# Substitutions in a minibinder against ribosomal silencing factor RsfS

Target, RsfS: MTATNHALQLAKAAADAAEEKIAERVTAIDVSDQMPLTDVFVIASAPSERQIGAIVDEVEDRLRELGSKPIRREGERDGRWVLIDFGDIIVHIQHEDEREYYALERLWKDCPEIDLTAIESPARPGASSSPDGSDGSDGSDGSGATP

Starting binder: SNKKILKKRFAIAKEGDENPEKFEEAMEILKELIGKADDQNLKKIIHMLYIGGISVSFLEEAIEFLEKVVEKAKNPEEVKKYLDLLKKLVESRQ

Folding the sequences together gives this model.
Amino acid sequence: MTATNHALQLAKAAADAAEEKIAERVTAIDVSDQMPLTDVFVIASAPSERQIGAIVDEVEDRLRELGSKPIRREGERDGRWVLIDFGDIIVHIQHEDEREYYALERLWKDCPEIDLTAIESPARPGASSSPDGSDGSDGSDGSGATP
Amino acid sequence: SNKKILKKRFAIAKEGDENPEKFEEAMEILKELIGKADDQNLKKIIHMLYIGGISVSFLEEAIEFLEKVVEKAKNPEEVKKYLDLLKKLVESRQ
Repeated sequence: MTATNHALQLAKAAADAAEEKIAERVTAIDVSDQMPLTDVFVIASAPSERQIGAIVDEVEDRLRELGSKPIRREGERDGRWVLIDFGDIIVHIQHEDEREYYALERLWKDCPEIDLTAIESPARPGASSSPDGSDGSDGSDGSGATP
Repeated sequence: SNKKILKKRFAIAKEGDENPEKFEEAMEILKELIGKADDQNLKKIIHMLYIGGISVSFLEEAIEFLEKVVEKAKNPEEVKKYLDLLKKLVESRQ
């Protein structure tokens, strides 16, 4: 049994989001042979709770663009780990020290690691948002472009 | 294979978590799996419970049983750190 193409696309989007926020050692494991409802376990880490939060926010934004939203969210009050269940994939973001201590991905070493570089990133709508309004600036640039 | 047996039994446990009529049967199946497990399978079962979306009430009973089994593991301290991780998940759900 192998992960579906949909799960692989979600995992790639989550990994892209985590890498954009400078997550450490983004790893995706095909757990579909051992888990009944989840195809991919995505693991990443960061050195601070604030960075973990930023990664989580970006992952949720990217997956929402693909029509996927969290079924559940788990995490400590102090923000040192967050687990987000999107159904087909689970995303787990840990503080780097806890990742080293628990080494959860080693418990799944009998499952294939997914080569994320072989998966094309899903397209993103609206990558070029307008930087800023126009406070203090005259929106008219002399637009009387006269011949 | 052991992977397929674990998957099937975990699926039954998750179904029983969602269905009160099957809760006791699912718990018995899980306890049988835990009771036969070596240290490596205990750690994997605990992690499957950790990521599997299992209800607090089912997890609390599973943790109670796991605490007894971990004391008899070949390396109790190593297995216990994964049990502590599962307990943290339960605490986070308040």

Nothing here was measured: all structures and effects on binding are computed predictions.

## Trial 1

Problem: If Ser92Glu/Arg93Ile went into the starting binder, our first reference, would the modelled complex be more or less stable?

Solution: Much less stable, with no reliable pose predicted. In the reference, binder helix 5 rests Ser92 against target Trp81, while its Arg93 forms a salt bridge with target Glu74. Isoleucine cannot keep that bridge, a plausible cost, though the two substitutions are not separated here.

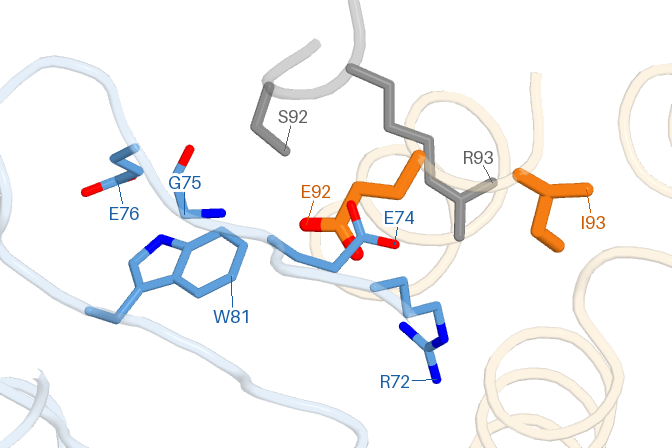
Ser92Glu/Arg93Ile overlaid on the reference pose near target Arg72, Glu74 and Trp81, with old side chains gray, new ones orange and target residues blue. Only one of the repeated predictions is pictured each time, with dashes for its possible hydrogen bonds; a bond that most other predictions lack is treated as absent in the text.

## Trial 2

Problem: Does Lys3Arg/His47Tyr reduce predicted binding?

Solution: Yes, it reduces it. On binder helix 1, Arg3 adds a salt bridge to target Asp110. On helix 3, Tyr47 keeps histidine's contacts with target Phe41, Leu104, Leu107 and Trp108, but hydrogen-bonds to target His92 instead of Trp108. The larger ring may suit this pocket less well, although either substitution could be responsible.

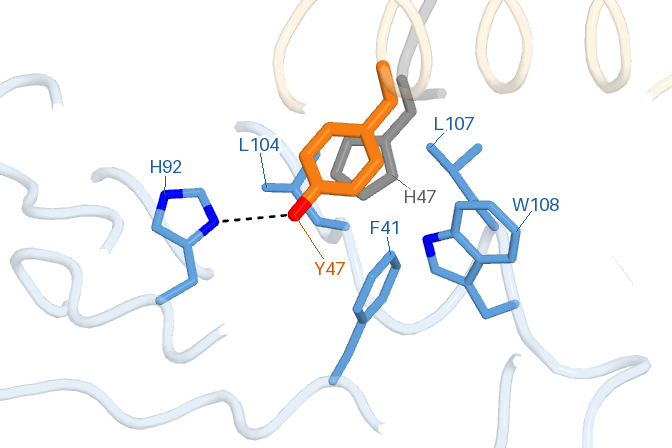
His47Tyr among target Phe41, His92, Leu104, Leu107 and Trp108.

## Trial 3

Problem: Would the Arg93Leu variant be predicted to bind less well than the reference?

Solution: Yes, far weaker binding is predicted, and no dependable pose emerges. This substitution isolates binder position 93. Arginine lies near the like-charged target Arg72, but its salt bridge with target Glu74 apparently outweighs that repulsion. Leucine offers the carboxylate no partner.

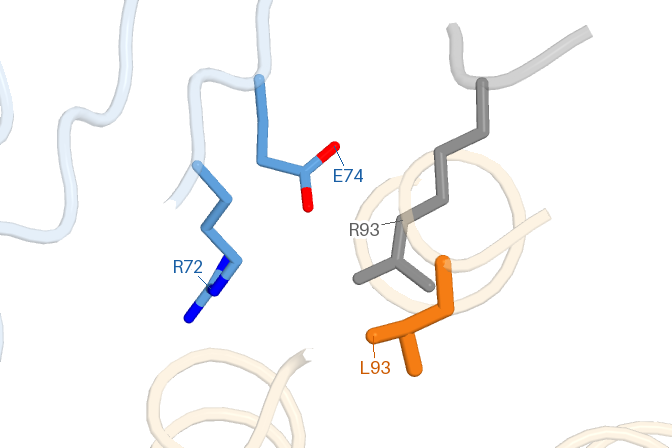
Arg93Leu overlaid on the reference pose beside target Arg72 and Glu74.

## Trial 4

Problem: In what direction, if any, would Ala11Pro/Tyr50Met move predicted binding?

Solution: Sharply downward, leaving the binder's placement uncertain. Binder Ala11 sits against target Pro36, and a proline there could distort helix 1. Binder Tyr50 contacts target Trp81, Leu83 and His92 and hydrogen-bonds to the last, whereas methionine has neither ring nor hydroxyl. Either change might explain the loss.

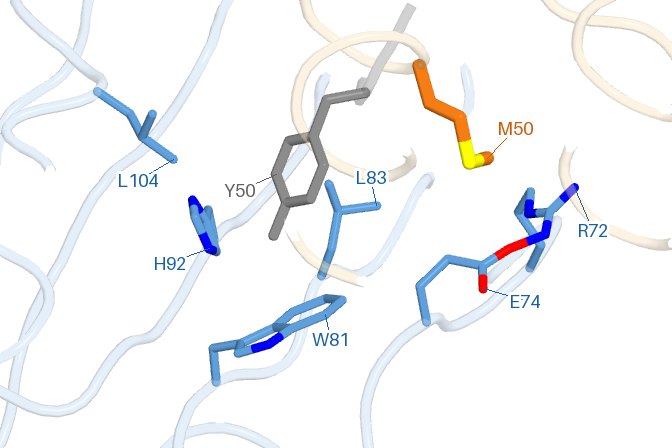
Tyr50Met near target Trp81, Leu83 and His92.

## Trial 5

Problem: With Lys44Met/Leu89Glu, would the modelled complex be more or less stable?

Solution: Less stable, and the pose changes. Binder Lys44, on helix 3, hydrogen-bonds to target Gln34 and the Leu107 backbone, lies against Trp108 and pairs with Asp110. Met44 instead meets target Trp81, His92 and Leu104. Binder Leu89 touches target Glu74, but Glu89 finds no lasting partner. Both lost polar anchoring and charge repulsion could contribute.

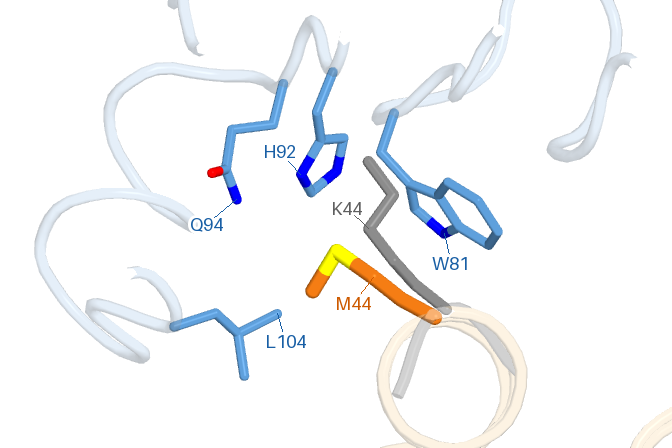
Lys44Met near target Trp81, His92 and Leu104, with the old binder overlaid on the new pose.

## Trial 6

Problem: Does Lys14Gln/Leu89Thr reduce predicted binding?

Solution: No, predicted binding holds, and the reference stays. Binder Gln14 only grazes target Leu37, which lysine leaned on, while Thr89 retains the contact with target Glu74. Binder Ile51 gains target Ile90, and binder Tyr50 loses its hydrogen bond to target His92. Neither original side chain seems essential.

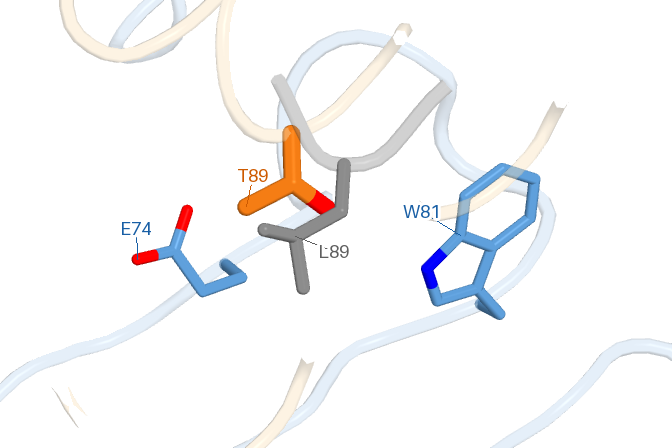
Leu89Thr beside target Glu74 and Trp81.

## Trial 7

Problem: Would Tyr82Glu/Ser92Lys be expected to bind less well than the reference?

Solution: Yes, much weaker binding is expected, without a trustworthy pose. Binder Tyr82, on helix 5, covers target Leu104 and Leu107 and hydrogen-bonds to the Tyr102 backbone. Glutamate would bring a charge to this hydrophobic patch, which is probably costly. Lysine replacing the small binder Ser92 beside target Trp81 may also matter.

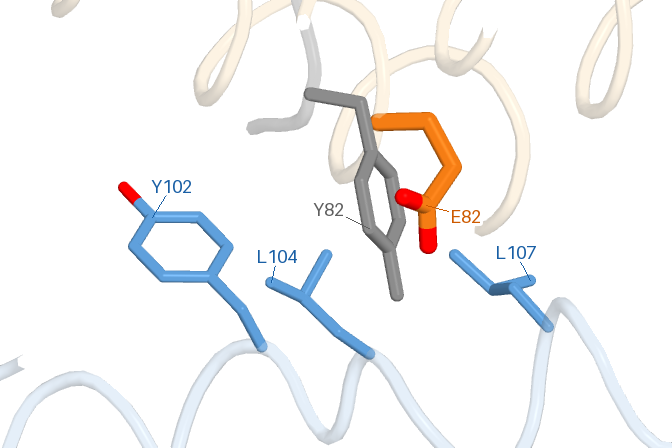
Tyr82Glu near target Tyr102, Leu104 and Leu107.

## Trial 8

Problem: In what direction, if any, would Lys44Asn/Gly52Val move predicted binding?

Solution: Downward. The short, neutral binder Asn44 merely brushes target Leu107, giving up lysine's hydrogen bonds and salt bridge. Binder Val52 reaches target Met35, but binder Met48 loses that residue and binder Phe10 loses target Pro36. Both substitutions may disturb the fit.

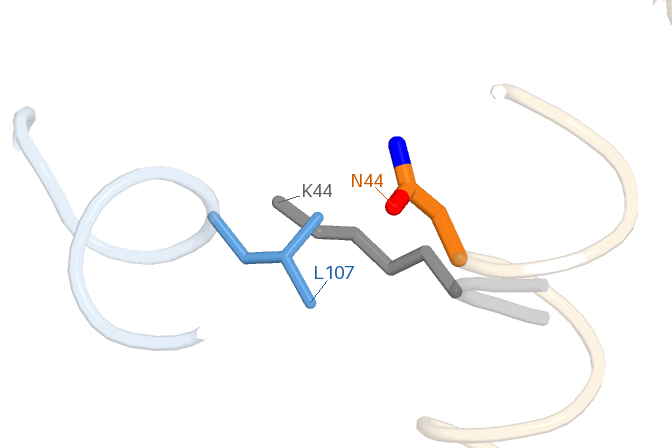
Lys44Asn near target Leu107, with the old binder overlaid on the new pose.

## Trial 9

Problem: If Lys44Asp went into the binder, would the modelled complex be more or less stable?

Solution: Far less stable, with no credible pose. This single substitution puts a negative charge where lysine paired with target Asp110. Since the variants with neutral residues here lose less, repulsion probably adds to the cost of the missing bonds.

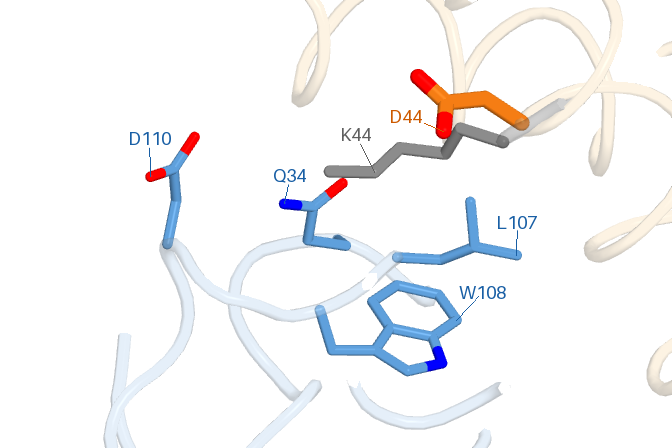
Lys44Asp near target Gln34, Leu107, Trp108 and Asp110.

## Trial 10

Problem: Does Tyr82Trp reduce predicted binding?

Solution: No, it increases it greatly, and this variant becomes the reference. Binder Trp82 gives up the backbone hydrogen bond but spans target Trp81, Tyr102, Leu104 and Leu107. Binder Leu85 also reaches target Trp81, while binder Tyr50 loses target Trp81 and His92. The broader indole ring presumably covers this hydrophobic surface well enough to outweigh those losses.

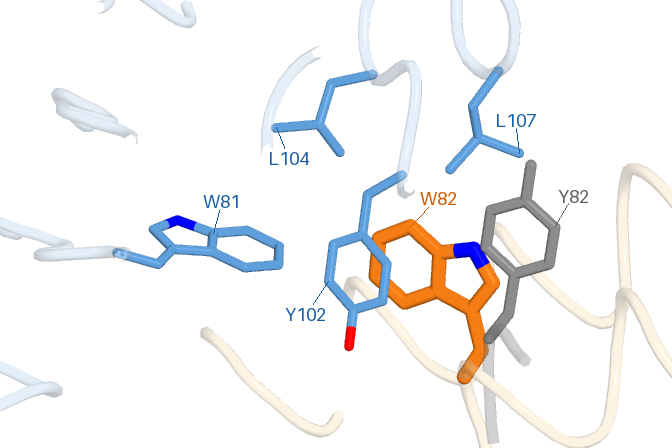
Tyr82Trp among target Trp81, Tyr102, Leu104 and Leu107.

## Trial 11

Problem: Would Lys7Pro/Arg93Leu be predicted to bind less well than the reference?

Solution: Yes, far weaker binding is predicted, and the pose is unresolved. Binder Lys7 hydrogen-bonds to the backbone of target Ser32 and lies along the loop from Asp33 to Pro36. Proline lacks that reach and may bend helix 1. However, Arg93Leu, which removes the bridge to target Glu74, was very damaging alone, so proline's share is unknown.

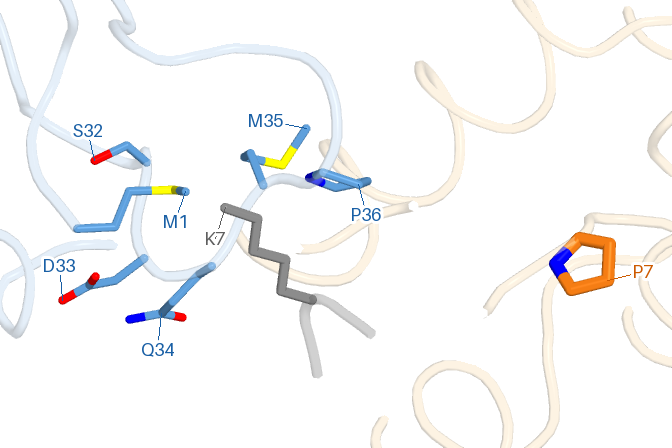
Lys7Pro overlaid on the reference pose along the target loop from Ser32 to Pro36.

## Trial 12

Problem: In what direction, if any, would Lys44Glu/Lys81Glu move predicted binding?

Solution: Steeply downward, with no convincing pose. Binder Glu44 would face target Asp110, likely repeating the repulsion inferred for aspartate. Binder Glu81 also replaces a lysine that hydrogen-bonds to the backbone of target Tyr101, though its own effect is not isolated.

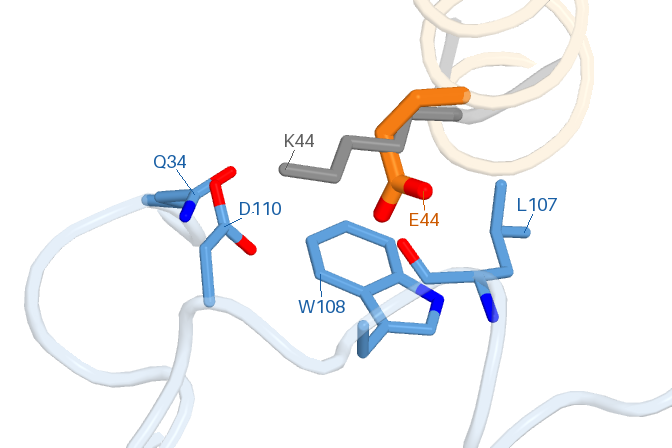
Lys44Glu overlaid on the reference pose near target Gln34, Leu107, Trp108 and Asp110.

## Trial 13

Problem: With Lys81Met, would the modelled complex be more or less stable?

Solution: About equally stable, so the reference is unchanged. Binder Met81 loses the backbone hydrogen bond to target Tyr101 but lies against both Tyr101 and Tyr102. Extra nonpolar contact may offset the lost bond.

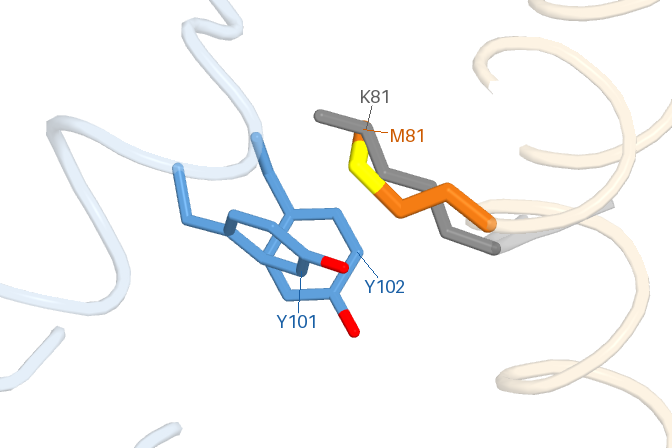
Lys81Met beside target Tyr101 and Tyr102.

## Trial 14

Problem: Does Lys3Glu/Lys43Met reduce predicted binding?

Solution: No, it increases it, and both substitutions enter the reference. Binder Glu3 still touches target Gln34 but trades a backbone hydrogen bond with Asp110 for a like-charge approach, which does not explain a gain. Binder Met43 may suit target Leu107 better than lysine does, and binder His47 and Tyr50 gain contact with target Trp81. Neither substitution can be credited alone.

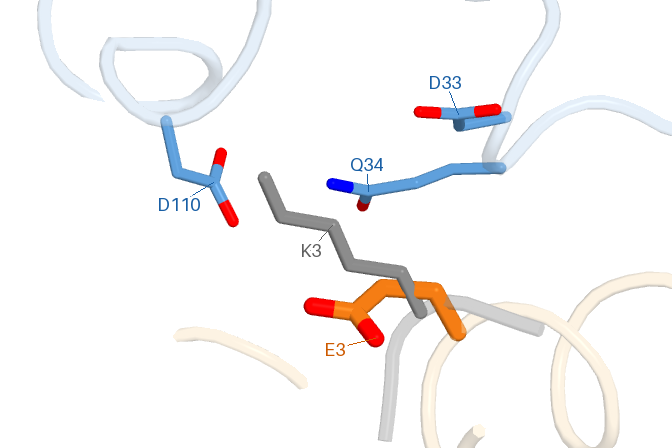
Lys3Glu near target Asp33, Gln34 and Asp110.

## Trial 15

Problem: Would Gln40Leu/Ser92Glu be expected to bind less well than the reference?

Solution: No, better binding is expected, and both are carried forward. Binder Leu40 replaces a hydrogen bond to the backbone of target Leu107 with nonpolar contact, as binder Met43 leaves that residue. Binder Ser92 only skims target Arg77, and Glu92 lies near the like-charged target Asp78. Hydrophobic packing may drive the gain, but the pair is not separated. Glu92's acceptance here points toward Arg93Ile as the main cost in trial 1.

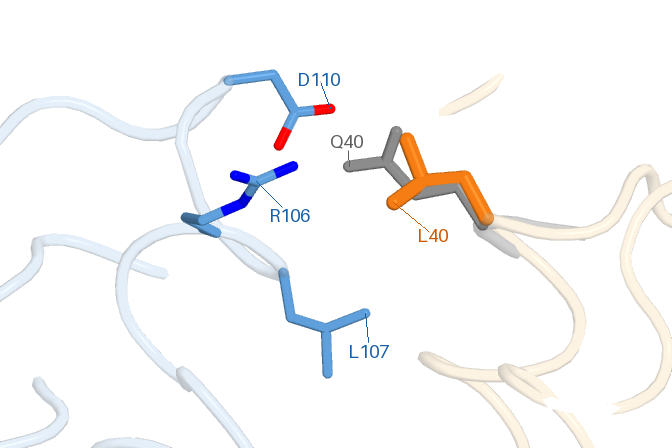
Gln40Leu near target Arg106, Leu107 and Asp110.

## Trial 16

Problem: In what direction, if any, would Met48Leu move predicted binding?

Solution: Downward. Both side chains at this position on binder helix 3 touch target Met35 and Trp108, so the contacts do not explain the drop. Unbranched, flexible methionine may simply fit between them better.

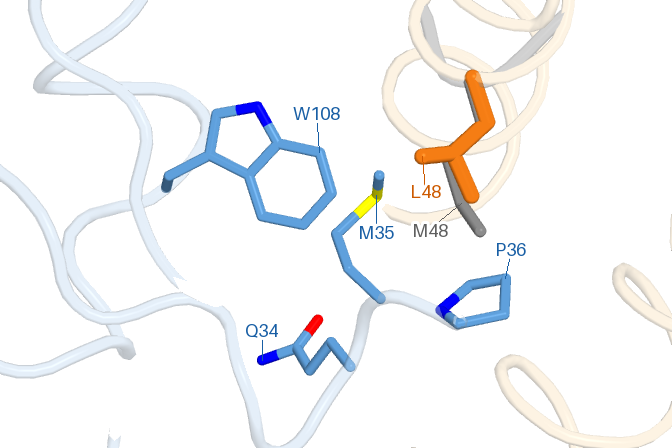
Met48Leu near target Gln34, Met35, Pro36 and Trp108.

## Trial 17

Problem: If Phe10Tyr/Gly52Lys went into the binder, would the modelled complex be more or less stable?

Solution: Much less stable, with no reliable pose. Binder Phe10 rests on target Pro36, and tyrosine adds a polar hydroxyl. Binder Gly52 lies just within reach of target Arg72, where lysine would add bulk and like charge. Crowding would also fit the earlier valine variant, but position 52 is never changed alone.

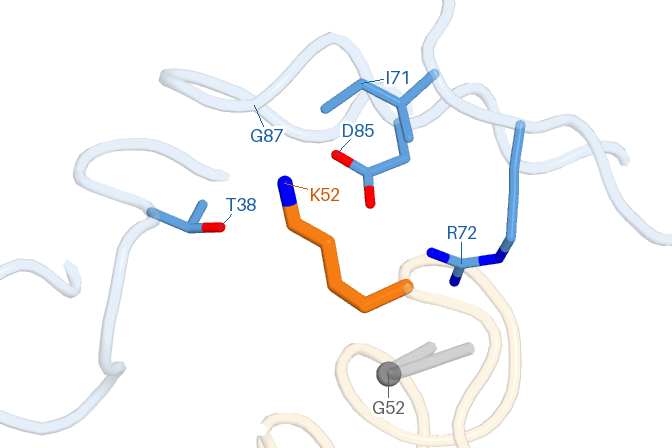
Gly52Lys overlaid on the reference pose near target Thr38, Arg72 and Asp85.

## The final design

The best design comes from trial 15 and carries Lys3Glu/Gln40Leu/Lys43Met/Tyr82Trp/Ser92Glu. It is predicted to bind far better than the starting binder, with a confidently modelled interface.

Final binder: SNEKILKKRFAIAKEGDENPEKFEEAMEILKELIGKADDLNLMKIIHMLYIGGISVSFLEEAIEFLEKVVEKAKNPEEVKKWLDLLKKLVEERQ

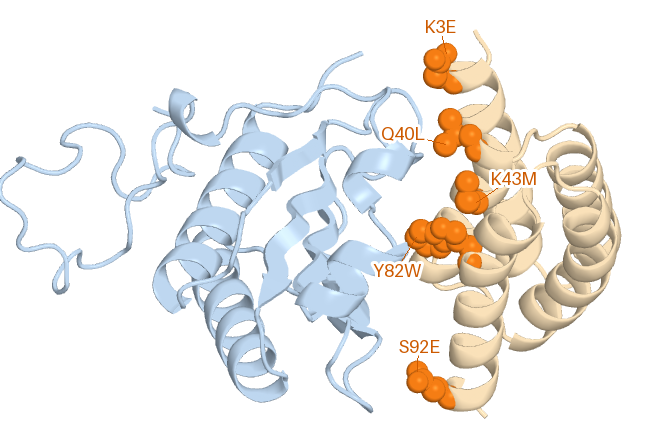
The final complex, with the target pale blue, the binder pale orange and side chains that differ from the start as orange spheres.

## What RsfS wants from a binder

The predictions favor broad coverage of the target's hydrophobic surface. Tryptophan at binder position 82, spanning target Trp81, Tyr102, Leu104 and Leu107, gives the clearest gain. On binder helix 3, they favor methionine over leucine at 48 and retain His47, Tyr50 and Ile51 against target Phe41, Leu83 and neighboring residues. Nonpolar residues at binder 40 and 43 accompany gains, though only in paired substitutions. Binder Lys7, Phe10 and Ala11 hold the target loop ending at Pro36.

Two positive charges are favored: binder Lys44 opposite target Asp110, and binder Arg93, which pairs with target Glu74 in earlier models although that contact is not evident in the final one. Binder positions 14, 81 and 89 appear to accept some uncharged replacements.

The predictions argue against acids at binder 44 and aliphatic residues at 93. Less certainly, because these come only in pairs, they disfavor an acid at 82, proline in helix 1 and bulk at 52.